The target is a glyoxalase-like domain-containing protein from Streptomycetaceae; the binder is a nanobody, numbered sequentially along the chain.

Target sequence: MLRIEAVDPSRISRFWTLLHVDTPMQVSLAKVPAMWIVVQPLIRSVEDEASFLVTQGAEVVGEFEHGLLMRDPEGNPFYLEPNPDLHLLDDGPADLEP
Starting nanobody, the first template: QVQLVESGGGLVQAGDSLRLSCAASGLTSSIANMGWFRQAPGREREFVASILVKVNAGYGTDSVKGRFAISRDNAKNTMYLQMNSLKPEDTAVYYCAAKKPGRSFRDYAYWGQGTQVTVSS

Every structure and every verdict on binding below is computed from modelled interfaces, not measured in a lab.

## Trial 1: Y59G and S104R

What do Y59G in CDR2 and S104R in CDR3 do to the nanobody's binding?

Result: They are predicted to leave it about unchanged, so the template stays. That is surprising. Y59 covers the target's V60, G62, E63 and L68 and hydrogen-bonds to E63, while glycine has no side chain to do either. S104 only grazes the target's S45, E47 and D90. The mutant has no reliable modelled pose, so the contacts don't explain the tie.

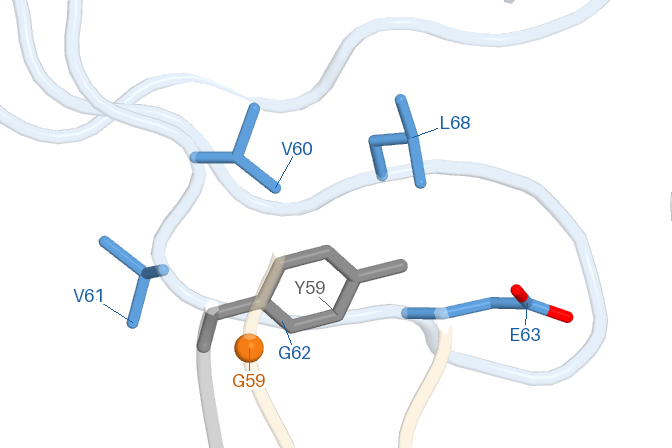
Close-up of Y59G near target residues V60, G62, E63 and L68, with the old side chain gray, the new one orange and the target blue. Dashes in these pictures mark polar contacts in a single prediction; the description keeps to bonds found in a majority of the models.

## Trial 2: S50K, L52S and F105Y

Thinking about S50K and L52S in CDR2, plus F105Y in CDR3. Worth it?

Result: Probably not; binding is predicted to fall, and the template stands. L52 rests on the target's E47 and A50. F105 reaches across V46, E47, E63, H66, G67, L68 and P82. S50 has only slight contact with E63. Serine and tyrosine are more polar than the residues they replace, which may suit the nonpolar parts of these patches less well. The new contacts can't be read with confidence.

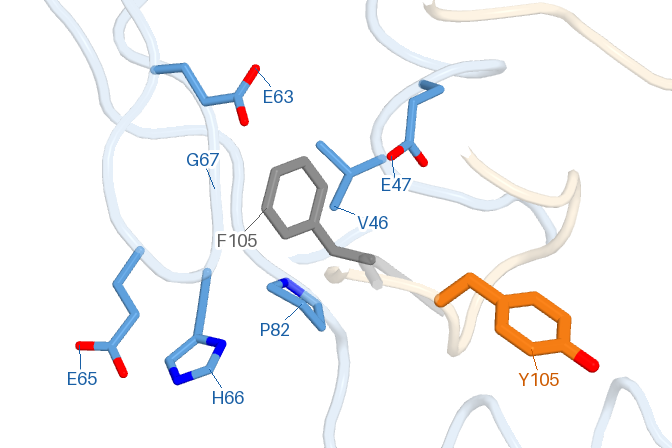
F105Y laid onto the earlier design's pose, near target residues V46, E47, E63 and P82.

## Trial 3: K54G and Y59M

Does the nanobody bind the target better with K54G and Y59M, both in CDR2?

Result: No, worse, by prediction. The template is kept. K54 forms a salt bridge with the target's D48, and Y59 makes the broad contact and E63 hydrogen bond described above. Glycine carries no charge, so losing the attraction to D48 probably contributes. How much Y59M adds is unclear, since the two mutations came together.

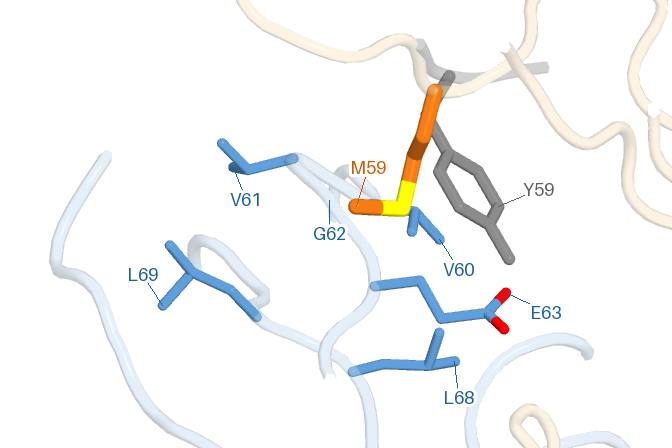
Y59M laid onto the earlier design's pose, near target residues V60, G62, E63 and L68.

## Trial 4: L52P and Y59I

What is the likely effect of L52P and Y59I, again in CDR2?

Result: Likely a loss in binding, so neither mutation is carried forward. In the template, L52 packs against the target's E47 and A50, while Y59 covers the strand residues around E63. Proline is a rigid residue and may not let the loop keep its shape. No dependable pose exists for the mutant to test that idea.

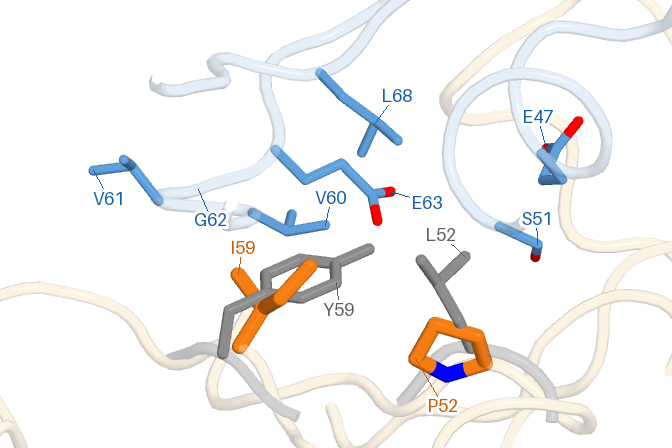
Y59I and L52P laid onto the earlier design's pose, near target residues E47, V60, E63 and L68.

## Trial 5: A57V, Y59F and K99T

Is binding lost with A57V and Y59F in CDR2 and K99T in CDR3?

Result: Yes, a decline is predicted, and the template holds. A57 touches the target's V54, and Y59F keeps the aromatic ring but drops the hydroxyl. K99 forms salt bridges with both E47 and E63. Threonine is uncharged, so giving up those bridges is a plausible cause, though the mutant can't separate the three changes.

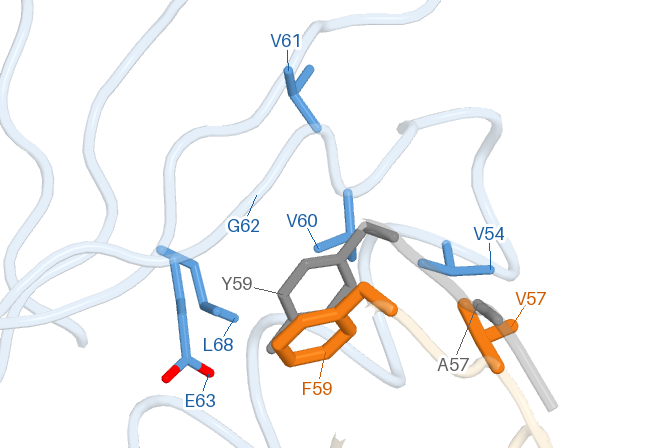
Close-up of Y59F and A57V near target residues V54, V60, E63 and L68.

## Trial 6: S50Y, L52H and F105H

How does the mutant with S50Y, L52H and F105H bind compared with the template?

Result: More weakly, according to the model, so the template is unchanged. Two nonpolar contacts are altered at once: L52 on the target's E47 and A50, and F105 on its wide patch from V46 to P82. Histidine is more polar than leucine or phenylalanine, which may suit those contacts poorly. The bulkier S50Y could matter too, but its new contacts are not resolved.

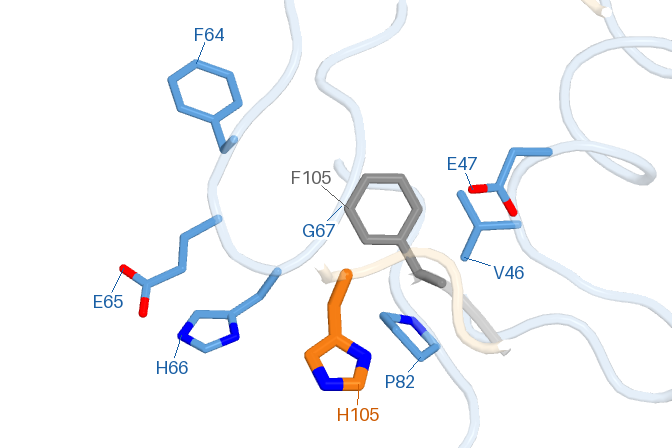
Close-up of F105H near target residues V46, E47, H66 and P82.

## Trial 7: N33K, G102S and S104I

What do N33K in CDR1 and G102S and S104I in CDR3 do to binding?

Result: No real change is predicted, and the template stays. K33 gains salt bridges with the target's E47 and E63, where N33 had only light contact. S102 still makes only light contact, while I104 loses its steady touch altogether. Lysine's positive charge suits the two glutamates, but the new bridges bring no predicted gain overall.

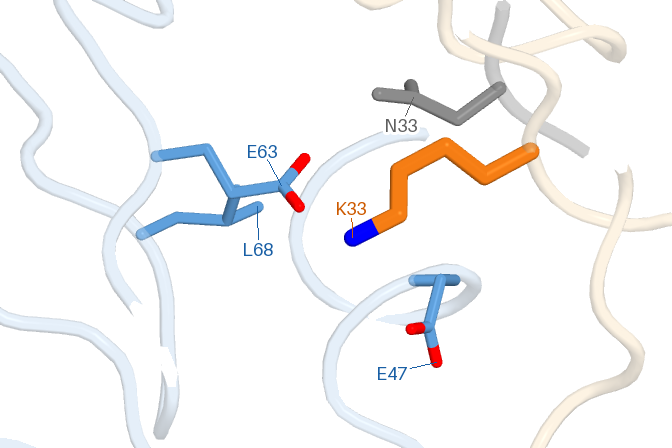
Close-up of N33K near target residues E47, E63 and L68.

## Trial 8: G102K and R106L

Thinking about G102K and R106L, both in CDR3. Worth it?

Result: Probably, yes. A gain in binding is predicted, and both mutations enter the template. K102 now lies against the target's D90. R106 had only brushed E47, whereas L106 packs on V46 and P82, a reasonable match of nonpolar with nonpolar. The pose also shifts: R103 picks up I43 and R44, while F105 lets go of V46, E47 and E63. The credit belongs to the pair.

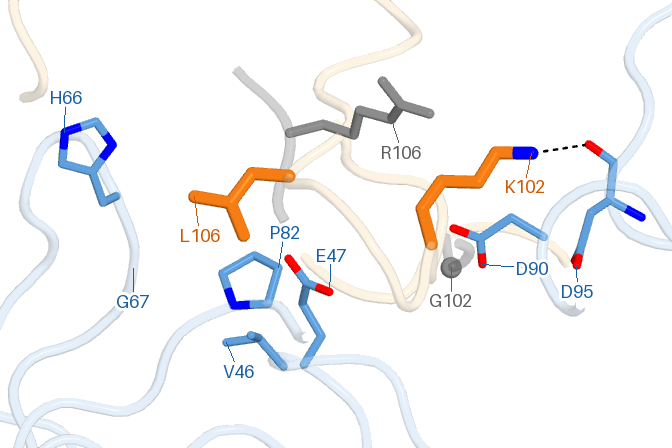
Close-up of R106L and G102K near target residues V46, E47, P82 and D90.

## Trial 9: K102Y and R103S

Does the nanobody bind better with K102Y and R103S in CDR3?

Result: No, worse, by prediction, so K102 and R103 remain. K102 packs on the target's D90. R103 does far more: it forms a salt bridge with D90, hydrogen-bonds to the backbone of I43 and L89, and packs on I43, R44, L86 and L89. Serine is short and uncharged, so it probably can't replace that reach.

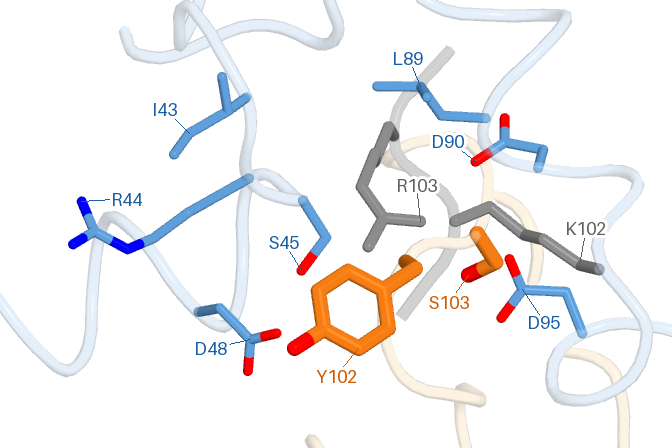
R103S and K102Y laid onto the earlier design's pose, near target residues I43, R44, L89 and D90.

## Trial 10: S50L, R103S and Y108L

What is the likely effect of S50L in CDR2 with R103S and Y108L in CDR3?

Result: Likely a large loss in binding; the template stands. R103S again removes the partner of the target's D90. Y108 packs on and hydrogen-bonds to E63, and leucine's nonpolar side chain cannot form that hydrogen bond. This may add to the damage, but the mutant doesn't show each mutation's share.

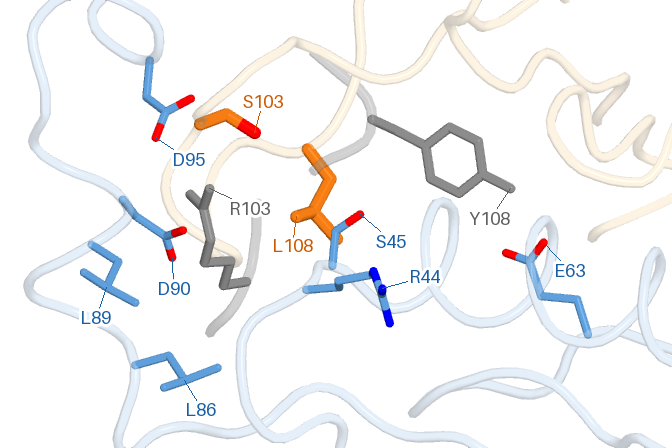
R103S and Y108L laid onto the earlier design's pose, near target residues R44, E63, L89 and D90.

## Trial 11: N33I and P101F

Is binding lost with N33I in CDR1 and P101F in CDR3?

Result: Yes, it is predicted to decline, and the template is kept. Neither original residue does much: N33 grazes the target's E47, and P101 grazes S45, E47 and D48. The replacements are larger and nonpolar, probably a poor match for acidic surroundings. The mutant's pose is too uncertain to confirm this.

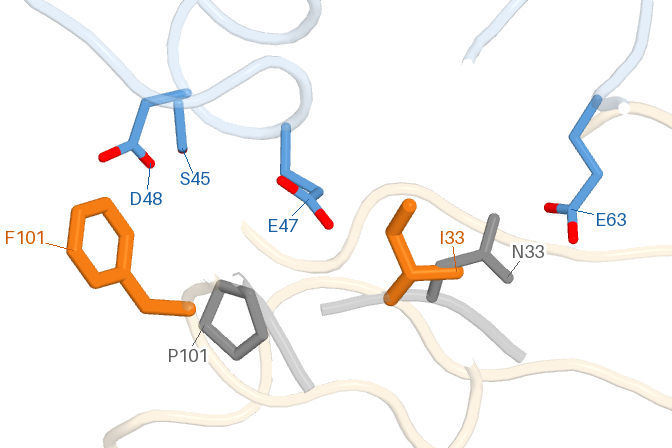
Close-up of P101F and N33I near target residues S45, E47, D48 and E63.

## Trial 12: Y59L, S104V and L106I

How does the mutant with Y59L in CDR2 and S104V and L106I in CDR3 compare with the template?

Result: It is predicted to bind far more weakly, so none of the three is adopted. Y59 covers the strand patch, S104 hydrogen-bonds to the target's D90 and packs on P84 and H87, and L106 packs on V46 and P82. All three contacts are disturbed together, and without a trustworthy pose the contacts can't say which matters most.

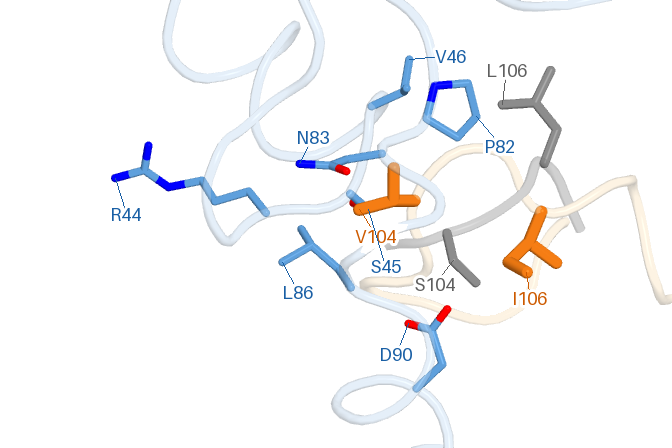
S104V and L106I laid onto the earlier design's pose, near target residues V46, P82, L86 and D90.

## Trial 13: L52I, V55G and L106Q

What do L52I and V55G in CDR2 and L106Q in CDR3 do to binding?

Result: They are predicted to impair it badly, and the template remains. L52 sits on the target's E47 and A50, V55 on S51 and V54, and L106 on V46 and P82. Glycine has no side chain with which to cover V54, a likely part of the loss. The other two mutations may contribute as well.

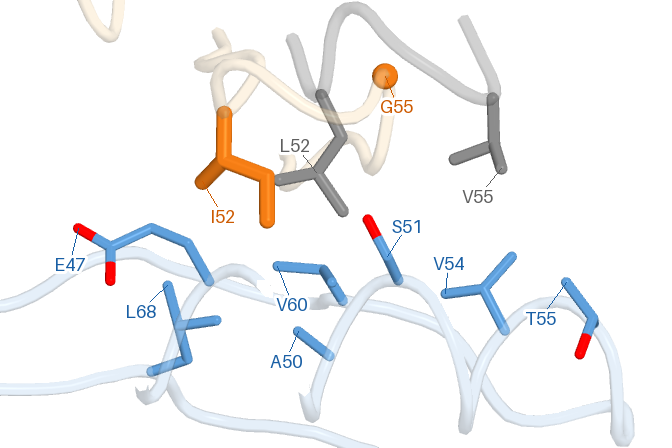
Close-up of L52I and V55G near target residues E47, A50, S51 and V54.

## Trial 14: K102S, S104I and L106G

Thinking about K102S, S104I and L106G, all in CDR3. Worth it?

Result: Not for binding; about the same strength is predicted, so the template is unchanged. The contacts are reshuffled. I104 packs on the target's P82, L86 and H87, and F105 returns to V46, E47 and E63. In exchange, K102 and L106 lose their packing, and R103 releases I43 and R44. Gains and losses may simply offset each other.

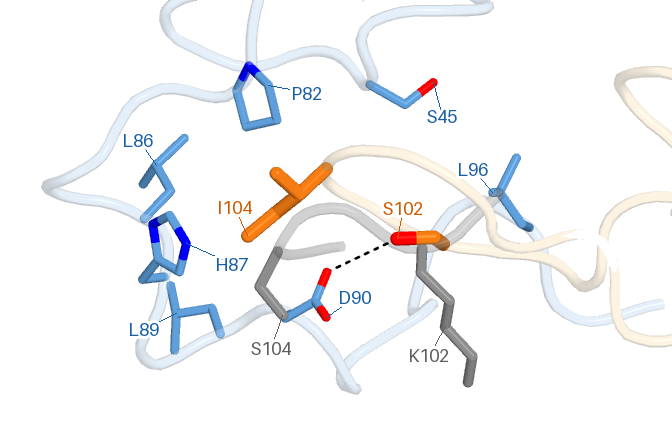
Close-up of S104I and K102S near target residues P82, L86, H87 and D90, with the old binder laid onto the new pose.

## Trial 15: L106I and Y108K

Does the nanobody bind better with L106I and Y108K in CDR3?

Result: No, far worse, by prediction. The template stays. L106 packs on the target's V46 and P82; Y108 packs on and hydrogen-bonds to E63. Lysine's charge ought to suit E63, so charge alone doesn't account for the drop. Losing tyrosine's aromatic ring may be part of it, but L106I changed at the same time.

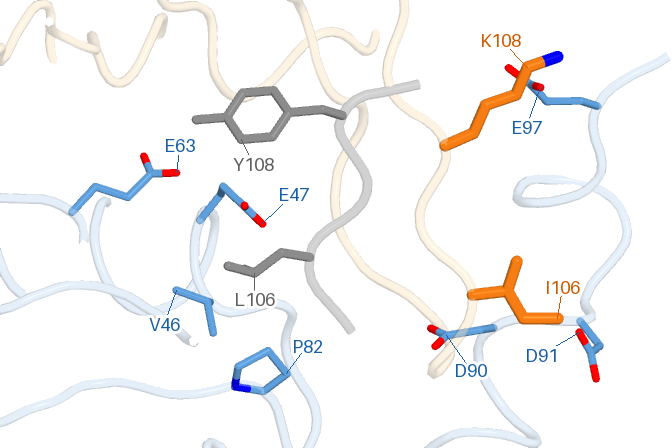
L106I and Y108K laid onto the earlier design's pose, near target residues V46, E63 and P82.

## Trial 16: S50N and Y110H

What is the likely effect of S50N in CDR2 and Y110H in CDR3?

Result: Likely a loss in binding, so the template holds. N50 gains a hydrogen bond to the target's E63, but H110 loses the one Y110 made to E97. The pose shifts too: F105 recovers V46, E47 and E63, while A32 and K99 stop packing on E47. The losses seem to outweigh the gains.

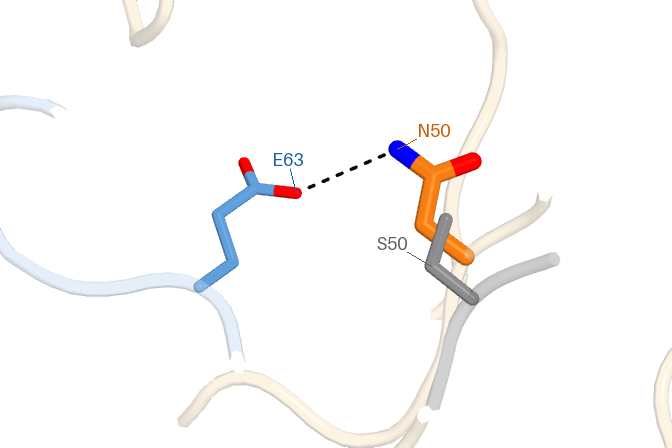
Close-up of S50N near target residue E63.

## Trial 17: K100R and P101N

Is binding lost with K100R and P101N in CDR3?

Result: No, a gain is predicted, and both mutations join the template. R100 gives up K100's hydrogen bond to the backbone of the target's D95 and keeps only light contact there. N101 hydrogen-bonds to S45 and D48, where P101 had just grazed them. Asparagine's polar side chain suits those polar neighbors, a likely source of the gain.

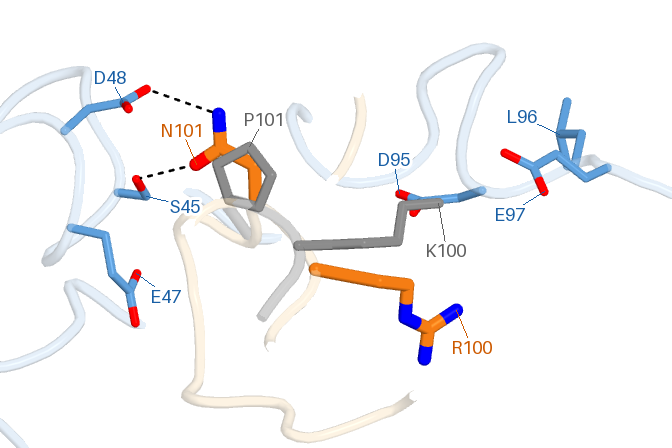
Close-up of P101N and K100R near target residues S45, D48 and D95.

## Trial 18: K102G, S104P and A109D

How does the mutant with K102G, S104P and A109D, all in CDR3, bind compared with the template?

Result: More tightly, by prediction, so it becomes the new template. K102 and S104 give up their contacts with the target's D90, and position 109 has no steady contact before or after. In the shifted pose, G102's backbone hydrogen-bonds to E47, and F105 packs on V46, E47 and E63 again. That regained aromatic contact may help, though K99's bridge to E63 is lost.

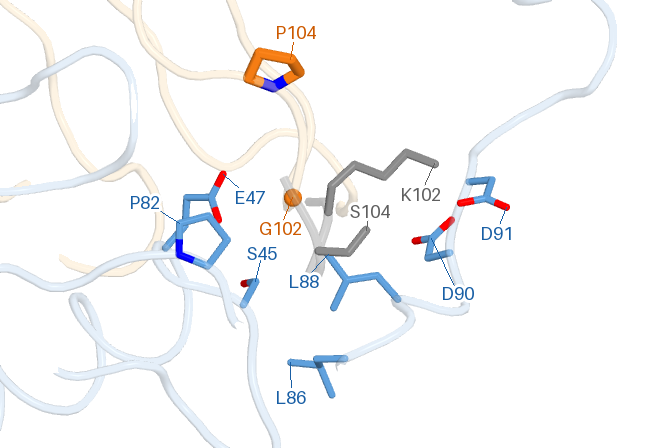
Close-up of K102G and S104P near target residues E47, P82, L86 and D90.

## What this target wants from a binder

This last mutant is the overall best, predicted to bind far better than the starting nanobody, with moderate confidence in its interface.

Final sequence: QVQLVESGGGLVQAGDSLRLSCAASGLTSSIANMGWFRQAPGREREFVASILVKVNAGYGTDSVKGRFAISRDNAKNTMYLQMNSLKPEDTAVYYCAAKRNGRPFLDYDYWGQGTQVTVSS

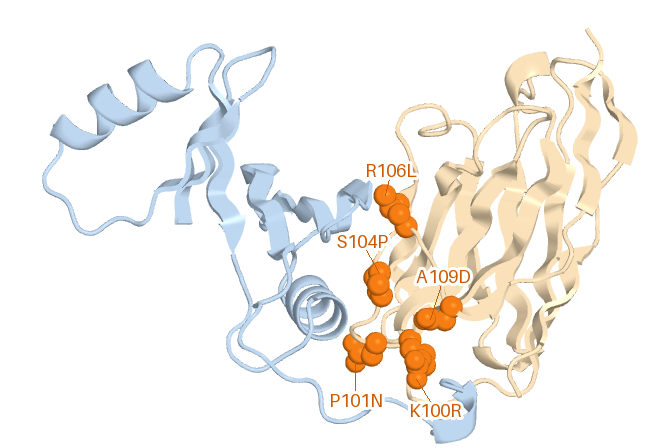
The whole final complex, with the target pale blue, the binder pale orange and the side chains that differ from the start shown as orange spheres.

The predictions favor a binder that pairs positive charge with the target's acidic residues. K54 faces D48 and K99 faces E47; mutants that removed either charge were predicted to bind worse, always alongside other changes. At position 101, a small polar side chain such as asparagine looks better than bulky phenylalanine.

Nonpolar side chains belong at 52, 55 and 105, against A50, V54 and the patch around V46 and L68. Polar replacements at 52 and 105 appeared only in losing mutants. Shape seems to matter as well, since L52I also appeared in one. Leucine at 106 is favored over isoleucine or glutamine, though glycine was tolerated in one combination.

Tyrosine at 108 is worth keeping for E63. Tyrosine at 59 is the safer choice, with real doubt: four replacements appeared in losing mutants, yet glycine paired with S104R made no difference. Serine at 50 is also best left alone, as is R103, at least in the pose where it meets D90. Positions 102 and 104 are more flexible, and their best residue appears to depend on how the rest of CDR3 settles.